# Fitting a minibinder to the helical surface of BamD

The binder in this study covers a stretch of helices on BamD, an outer membrane protein assembly factor, here from Bdellovibrionales. One part of that surface mixes isoleucines with glutamines, while another carries tyrosines among lysines and arginines. The binder has 76 residues and meets the target through two helices and the loop between them.

Target sequence: MFFRLLILSIILSACSHSFDTSTSQGLLKKAQYLSKSGQYIEARKELENIINSTAPYSAKASAQWELAEISFKKEEFAQAELEYNQGLQIFSKSPLVKQFQYKKALSLYRQLPEKYQRDLSNAPRAILQFQNFIISYPKNPLAKDAKKYIAKIQSLLFKKALYVANFYFEQKKFKAASKRFQKISRAHSSAPLLFKATLSTYKAGYDNWTYYYKKLRRRFPKSSEVGRLKTLLNL

Starting binder: MSEEKKKNLKELKQAFSDLIDSLKDIKTAIEQYEQAVLNGASKEELKKALNKIKIEVKIFAEDYEDFKKKLKKFLS

The predicted pose of the binder on its target:
Amino acid sequence: MFFRLLILSIILSACSHSFDTSTSQGLLKKAQYLSKSGQYIEARKELENIINSTAPYSAKASAQWELAEISFKKEEFAQAELEYNQGLQIFSKSPLVKQFQYKKALSLYRQLPEKYQRDLSNAPRAILQFQNFIISYPKNPLAKDAKKYIAKIQSLLFKKALYVANFYFEQKKFKAASKRFQKISRAHSSAPLLFKATLSTYKAGYDNWTYYYKKLRRRFPKSSEVGRLKTLLNL
Amino acid sequence: MSEEKKKNLKELKQAFSDLIDSLKDIKTAIEQYEQAVLNGASKEELKKALNKIKIEVKIFAEDYEDFKKKLKKFLS
Repeated sequence: MFFRLLILSIILSACSHSFDTSTSQGLLKKAQYLSKSGQYIEARKELENIINSTAPYSAKASAQWELAEISFKKEEFAQAELEYNQGLQIFSKSPLVKQFQYKKALSLYRQLPEKYQRDLSNAPRAILQFQNFIISYPKNPLAKDAKKYIAKIQSLLFKKALYVANFYFEQKKFKAASKRFQKISRAHSSAPLLFKATLSTYKAGYDNWTYYYKKLRRRFPKSSEVGRLKTLLNL
Repeated sequence: MSEEKKKNLKELKQAFSDLIDSLKDIKTAIEQYEQAVLNGASKEELKKALNKIKIEVKIFAEDYEDFKKKLKKFLS
């Protein structure tokens, strides 16, 4: 008997006493509790009700934030991106605008595959959003993290570009390999990349292989790649 | 066409091809500077990116002088 009354008292206290549902702050705390307890459908309904009510601007902005955070926790990153962006558009005067902008960029990043061989077509959008955050909030502590994410995305793009160029080279598609290695070698200075740019361009039958060989000799004169090309191309 | 003229033409075509590739290197260096600005790069990083542009422009100027030499030789 006392055990059943105690459980009922705890439930009633948790639902009605801990949450003042006559205030927007109390409704937000209720929605946060529902989210923490894994009741995401109920939490979203409460948050949507706040957004669509006569609640103060700051409470609506906080509700929009919590809505996006649920999607992010559930790893629904496309939905989270959309909901953070809605926060930016609707609640542009909120102090949360910096957090909306950062988490929108992070949601785009989290949509990228971990393996660079996969589709990276969303990578330019993710970089652009992190760049926008850095430009808008250069002194914010998260700007340092945004720079790190840009570097991670650029590393994935470089690895994919190299993978595709090597794939064409191994398939003896030297014209395609040449175009790709030339472009990669302009962006990333290294003896191995200039070696591949020279060799692929020579094998493609393009006369401009000599430019990449000259660049290799000028910038990496003591590299083994210079000697290897002299042998391979009978120079 | 004489054998010497054929050789001079080949050298002229190669010098012109070098100009095209050196212009692509300048373009890439400029784009890298722009990306560094957009990425909030430090003053030191921006100086390095700007110096890359200067180096590529110097190389282009050398390639352009070589092209003018080859052109004069071919036309003479």

All structures and binding outcomes here come from computation, and none was measured. Each variant is built from the best design so far and compared with it. Residues named with numbers above 100 belong to the target, and the rest to the binder.

## Charged and polar positions along the binder

The first variant changes Asp18 to Asn in the binder's first helix and is predicted to bind far worse. Asp18 rests against the target's Tyr211 and forms a salt bridge with Lys214, whereas the variant has no reliable modelled placement. Asparagine is about the same size but neutral, so the negative charge probably matters.

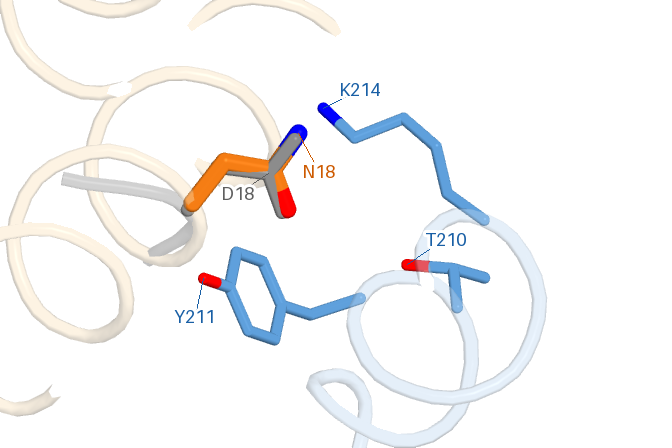
Asp18 to Asn beside the target's Thr210, Tyr211 and Lys214, with the old side chain gray, the new one orange and target residues blue. Each close-up shows one of several predicted models, with close polar atoms joined by dashes; the description keeps to bonds found in a majority of the models.

Changing Leu38 to Asn in the first helix and Glu56 to Lys in the second gives far worse predicted binding. Leu38 originally lies against the target's Gln131, and Glu56 pairs with Arg219. The new contacts are unknown because the complex is uncertain. Lysine could repel that arginine, but the two edits cannot be judged separately.

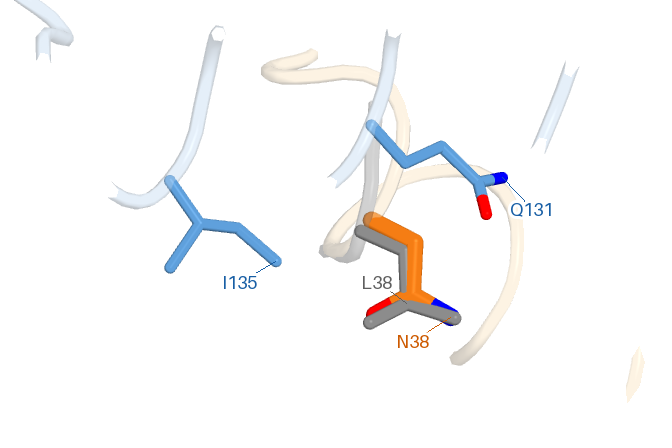
Leu38 to Asn, shown with the target's Gln131 and Ile135.

Glu62 to Tyr, in the second helix, is predicted to bind far worse. Glu62 has no consistent target contact in the starting design, and the variant finds no dependable position, so the contacts leave this result unexplained.

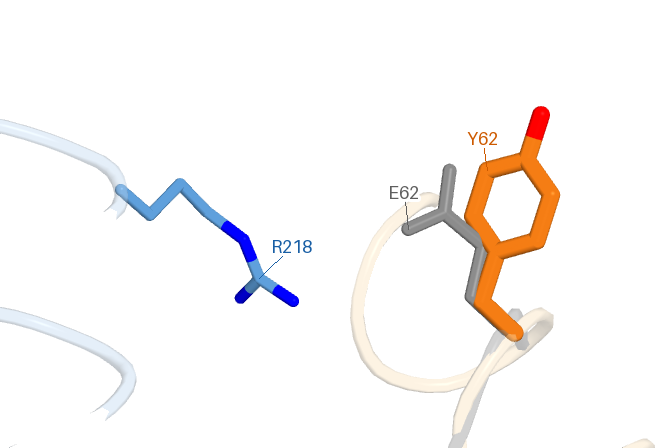
Glu62 to Tyr near the target's Arg218.

A variant with Gln14 to His, Gln32 to Glu and Leu38 to Asp, all in the first helix, is expected to bind far worse. Before the edits, Gln14 hydrogen bonds to the target's Thr210, Gln32 to the backbone of Ala187, and Leu38 touches Gln131. No trustworthy arrangement emerges afterward. Glutamate cannot donate a hydrogen bond as glutamine can, which is one possible cost among several.

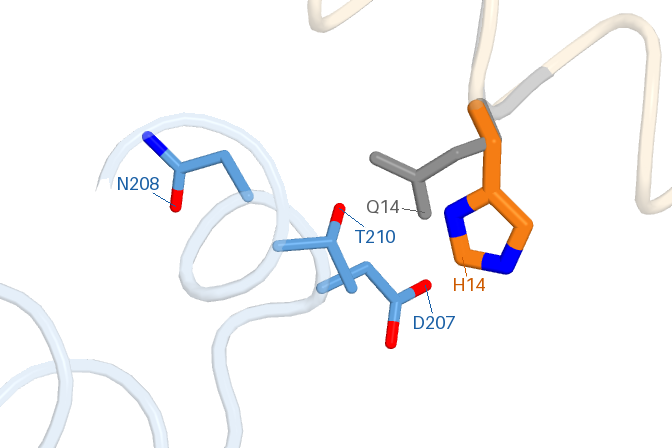
Gln14 to His with the target's Asp207, Asn208 and Thr210.

Combining Asp18 to Gln, Gly40 to Gln and Glu56 to Val yields far worse predicted binding. The edits remove the charges that pair with the target's Lys214 and Arg219, and replace a flexible loop glycine whose backbone bonds to Lys147. Any of these could explain why the variant cannot be placed with confidence. The starting binder remains the best design so far.

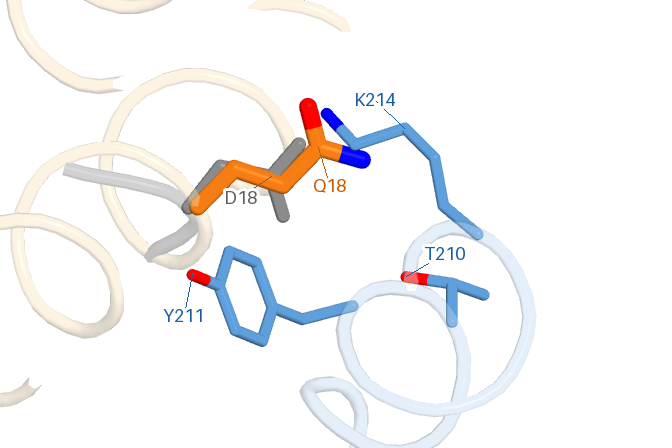
Asp18 to Gln with the target's Thr210, Tyr211 and Lys214.

## The surface around the target's Gln131

Gln35 to Phe with Leu38 to Lys, late in the first helix, is predicted to bind better. Position 35 trades a hydrogen bond to the target's Gln131 for packing against Ile127, Ile150 and Gln154, while Lys38 leans on Gln131 as leucine did. Covering isoleucines with an aromatic ring plausibly helps, although this pair does not isolate that effect. Both edits are carried forward.

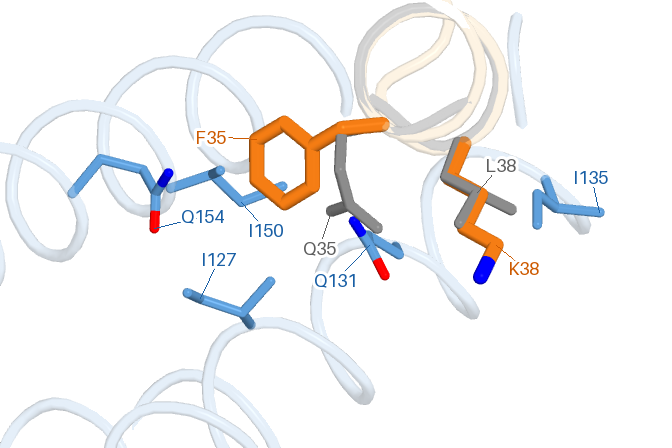
Gln35 to Phe and Leu38 to Lys with the target's Ile127, Gln131, Ile135, Ile150 and Gln154.

Phe35 to Ile is predicted to bind worse. The new side chain only grazes the target's Gln154 and loses contact with Ile127 and Ile150. Being hydrophobic seems insufficient here, since the shorter, branched isoleucine lacks the ring's reach.

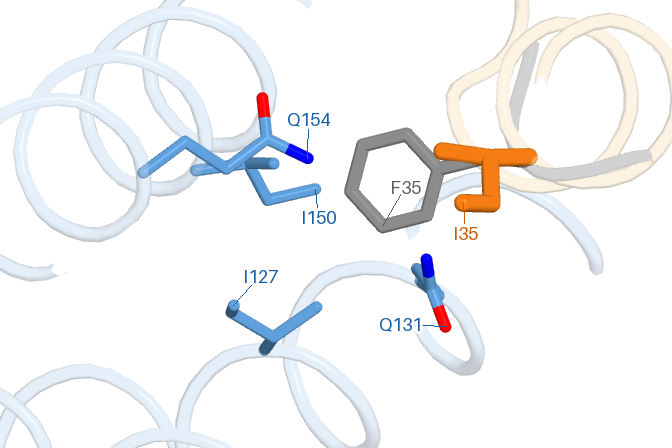
Phe35 to Ile with the target's Ile127, Gln131, Ile150 and Gln154.

## The first helix, from Tyr211 to Gln131 on the target

With Asp18 to Tyr, Asp21 to Ser and Gln32 to Phe, the binder is expected to bind far worse. Asp21 normally hydrogen bonds to the target's Asn208 and Tyr212 and nestles against Tyr211 and Tyr212. The edits shorten and neutralize it, while replacing the polar partners of Lys214 and Ala187 with rings. The resulting complex is too uncertain to show new contacts.

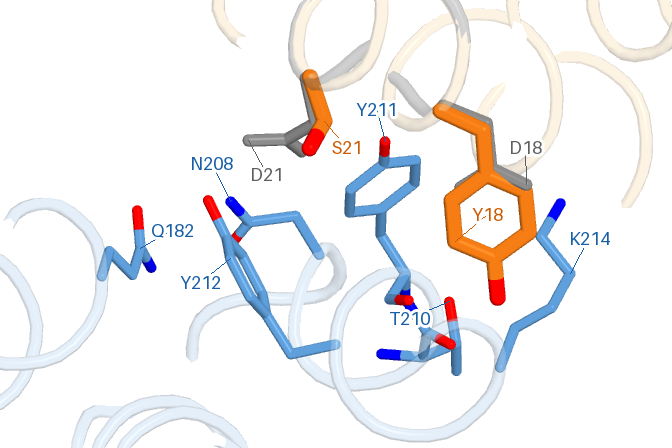
Asp21 to Ser and Asp18 to Tyr with the target's Asn208, Tyr211, Tyr212 and Lys214.

The next variant makes Ser17 to Glu, Lys38 to Val and Asn39 to Leu, and its predicted binding is far worse. Position 17 merely brushes the target's Asn208 either way, and Val38 meets Ile135 instead of Gln131. Leu39 gives up asparagine's hydrogen bond to Gln131 and its contact with Ile150, and takes over from Gly40 the backbone bond to Lys147. Gln14 gains a contact with Asp207. Losing hold of Gln131 may outweigh the additions.

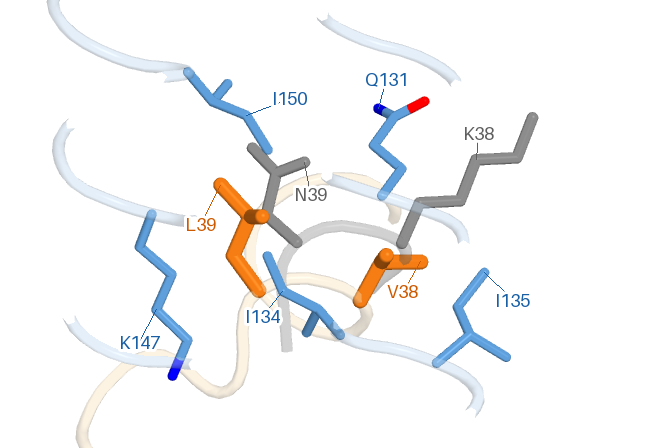
Asn39 to Leu and Lys38 to Val with the target's Gln131, Ile135, Lys147 and Ile150.

Asp21 to Glu, Thr28 to Val and Asn39 to Ser together are predicted to bind better. Glu21 keeps aspartate's contacts and adds both a salt bridge and a backbone hydrogen bond with the target's Arg186, probably thanks to its extra length. Val28 rests on Arg186 as threonine did, and Ser39 retains the bond to Gln131 while letting go of Ile150. Elsewhere, Asp25 now pairs with Arg186 and Asp63 with Arg218. The credit cannot be divided, and all three edits join the best design so far.

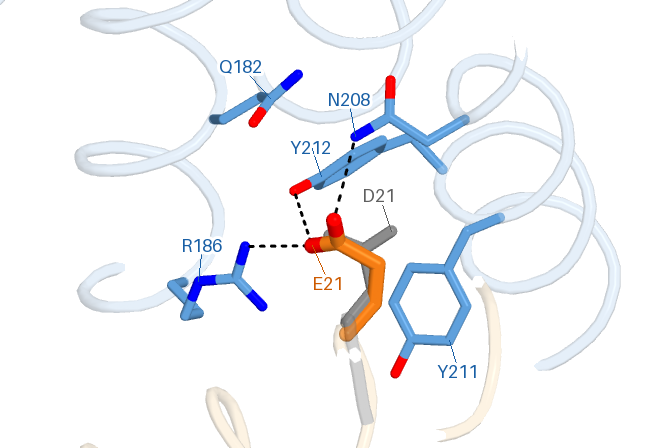
Asp21 to Glu with the target's Arg186, Asn208, Tyr211 and Tyr212.

Lys38 to Asn, Gly40 to Gln and Glu56 to Trp make a variant expected to bind far worse. These positions previously engaged the target's Gln131, Lys147 and Arg219, respectively, and the variant has no convincing placement. Tryptophan cannot replace a salt bridge, though the other edits may also contribute.

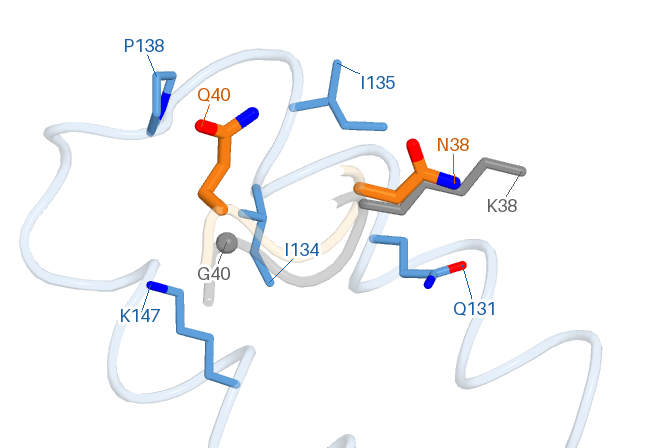
Gly40 to Gln and Lys38 to Asn with the target's Gln131, Ile134, Ile135 and Lys147.

Predicted binding is far worse with Gln32 to Glu, Phe35 to Trp and Lys38 to Trp. Glu32 loses the bond to the target's Ala187. Trp35 leaves phenylalanine's site for Gln131 and Ile134, and Trp38 shifts from Gln131 to Ile135. The hydrogen bonds from Ser39 and Gly40 disappear too. Gln14, Ser17 and Asp18 gain contacts with Asp207, Asn208 and Thr210, respectively, suggesting that the bulky rings may reseat the helix.

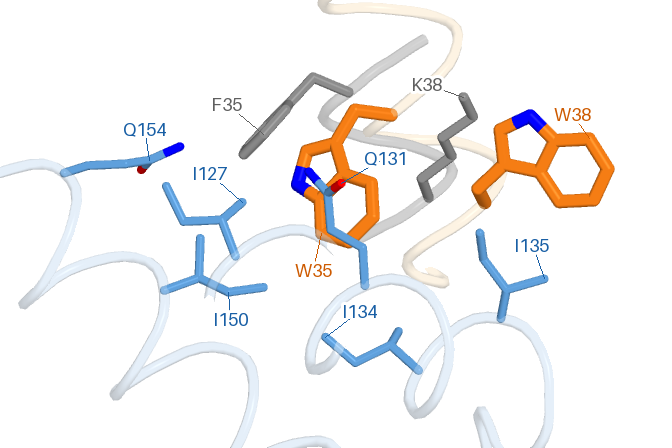
Phe35 to Trp and Lys38 to Trp with the target's Ile127, Gln131, Ile134, Ile135 and Ile150.

Phe35 to Lys is predicted to bind far worse. Lysine only skims the target's Gln131, leaving Ile127, Ile150 and Gln154 behind, and Glu21 stops packing against Tyr212. A flexible, charged side chain appears poorly suited to this largely hydrophobic patch.

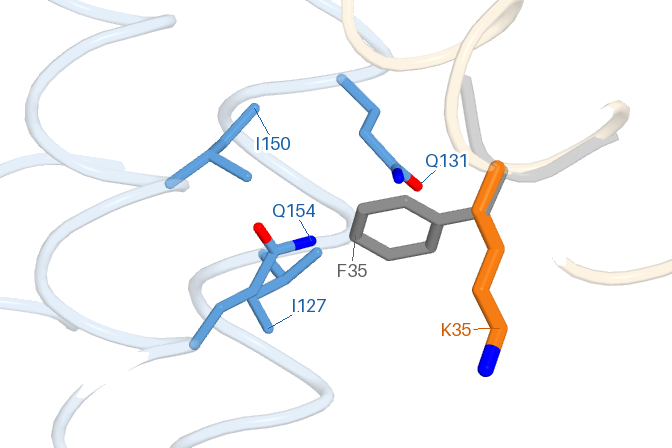
Phe35 to Lys with the target's Ile127, Gln131, Ile150 and Gln154.

## The second helix and the isoleucine patch

Ile59 to Asp, in the second helix, is predicted to bind better. Aspartate keeps isoleucine's contact with the target's Arg218 and adds a salt bridge to Arg219. Nearby, Glu56 gains a pairing with Lys215, and Lys52 hydrogen bonds to the backbone of Arg186. This single edit suggests that the arginine-rich surface prefers an acid to a hydrophobic group here, and it is kept.

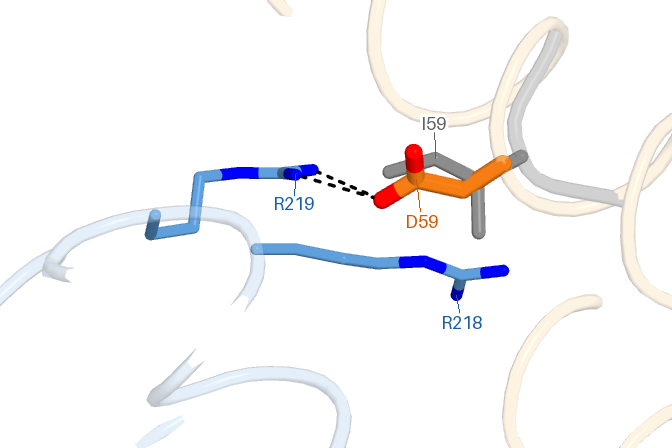
Ile59 to Asp with the target's Arg218 and Arg219.

For Phe35 to Trp with Glu56 to Ser, the prediction is far worse binding. Trp35 again abandons phenylalanine's site, settling on the target's Gln131, Ile134 and Ile135, while Ser56 loses the salt bridges to Lys215 and Arg219. Gln32 releases Ala187, and Lys38 and Ser39 release Gln131. New links from Ser39 to Lys147 and from Asp59 to Arg218 apparently do not compensate. Either edit could be responsible.

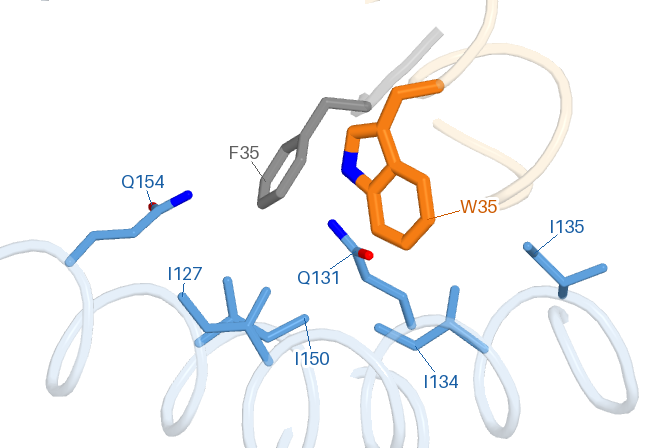
Phe35 to Trp with the target's Ile127, Gln131, Ile134, Ile135 and Ile150.

## The whole interface

The best design overall carries Asp21 to Glu, Thr28 to Val, Gln35 to Phe, Leu38 to Lys, Asn39 to Ser and Ile59 to Asp. It is predicted to bind far better than the starting binder, with a confidently modelled interface.

Final binder: MSEEKKKNLKELKQAFSDLIESLKDIKVAIEQYEFAVKSGASKEELKKALNKIKIEVKDFAEDYEDFKKKLKKFLS

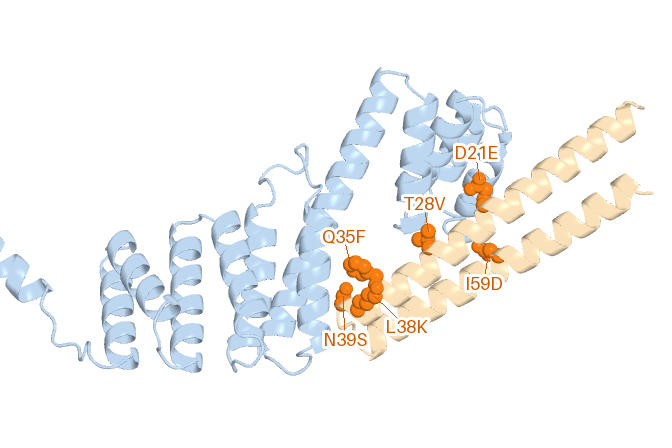
The final complex, with the target pale blue, the binder pale orange and side chains that differ from the start as orange spheres.

The predictions favor acids facing this target's lysines and arginines. In the first helix, Asp18 pairs with Lys214, Glu21 with Arg186, and Asp25 with Arg186 and Lys215, all resting against Tyr211. In the second, Glu56, Asp59, Glu62 and Asp63 face the cluster of Lys214, Lys215, Arg218 and Arg219. Single edits support the choices at 18, 59 and 62, while the evidence at 21 and 56 comes from combinations.

The patch formed by the target's Ile127, Ile150 and Gln154 favors phenylalanine at binder position 35. Around it, the better designs keep Gln32 bonded to Ala187 and a small polar residue at 39 bonded to Gln131. The predictions argue against removing the acids, placing isoleucine or lysine at 35, and, less directly, using tryptophan there.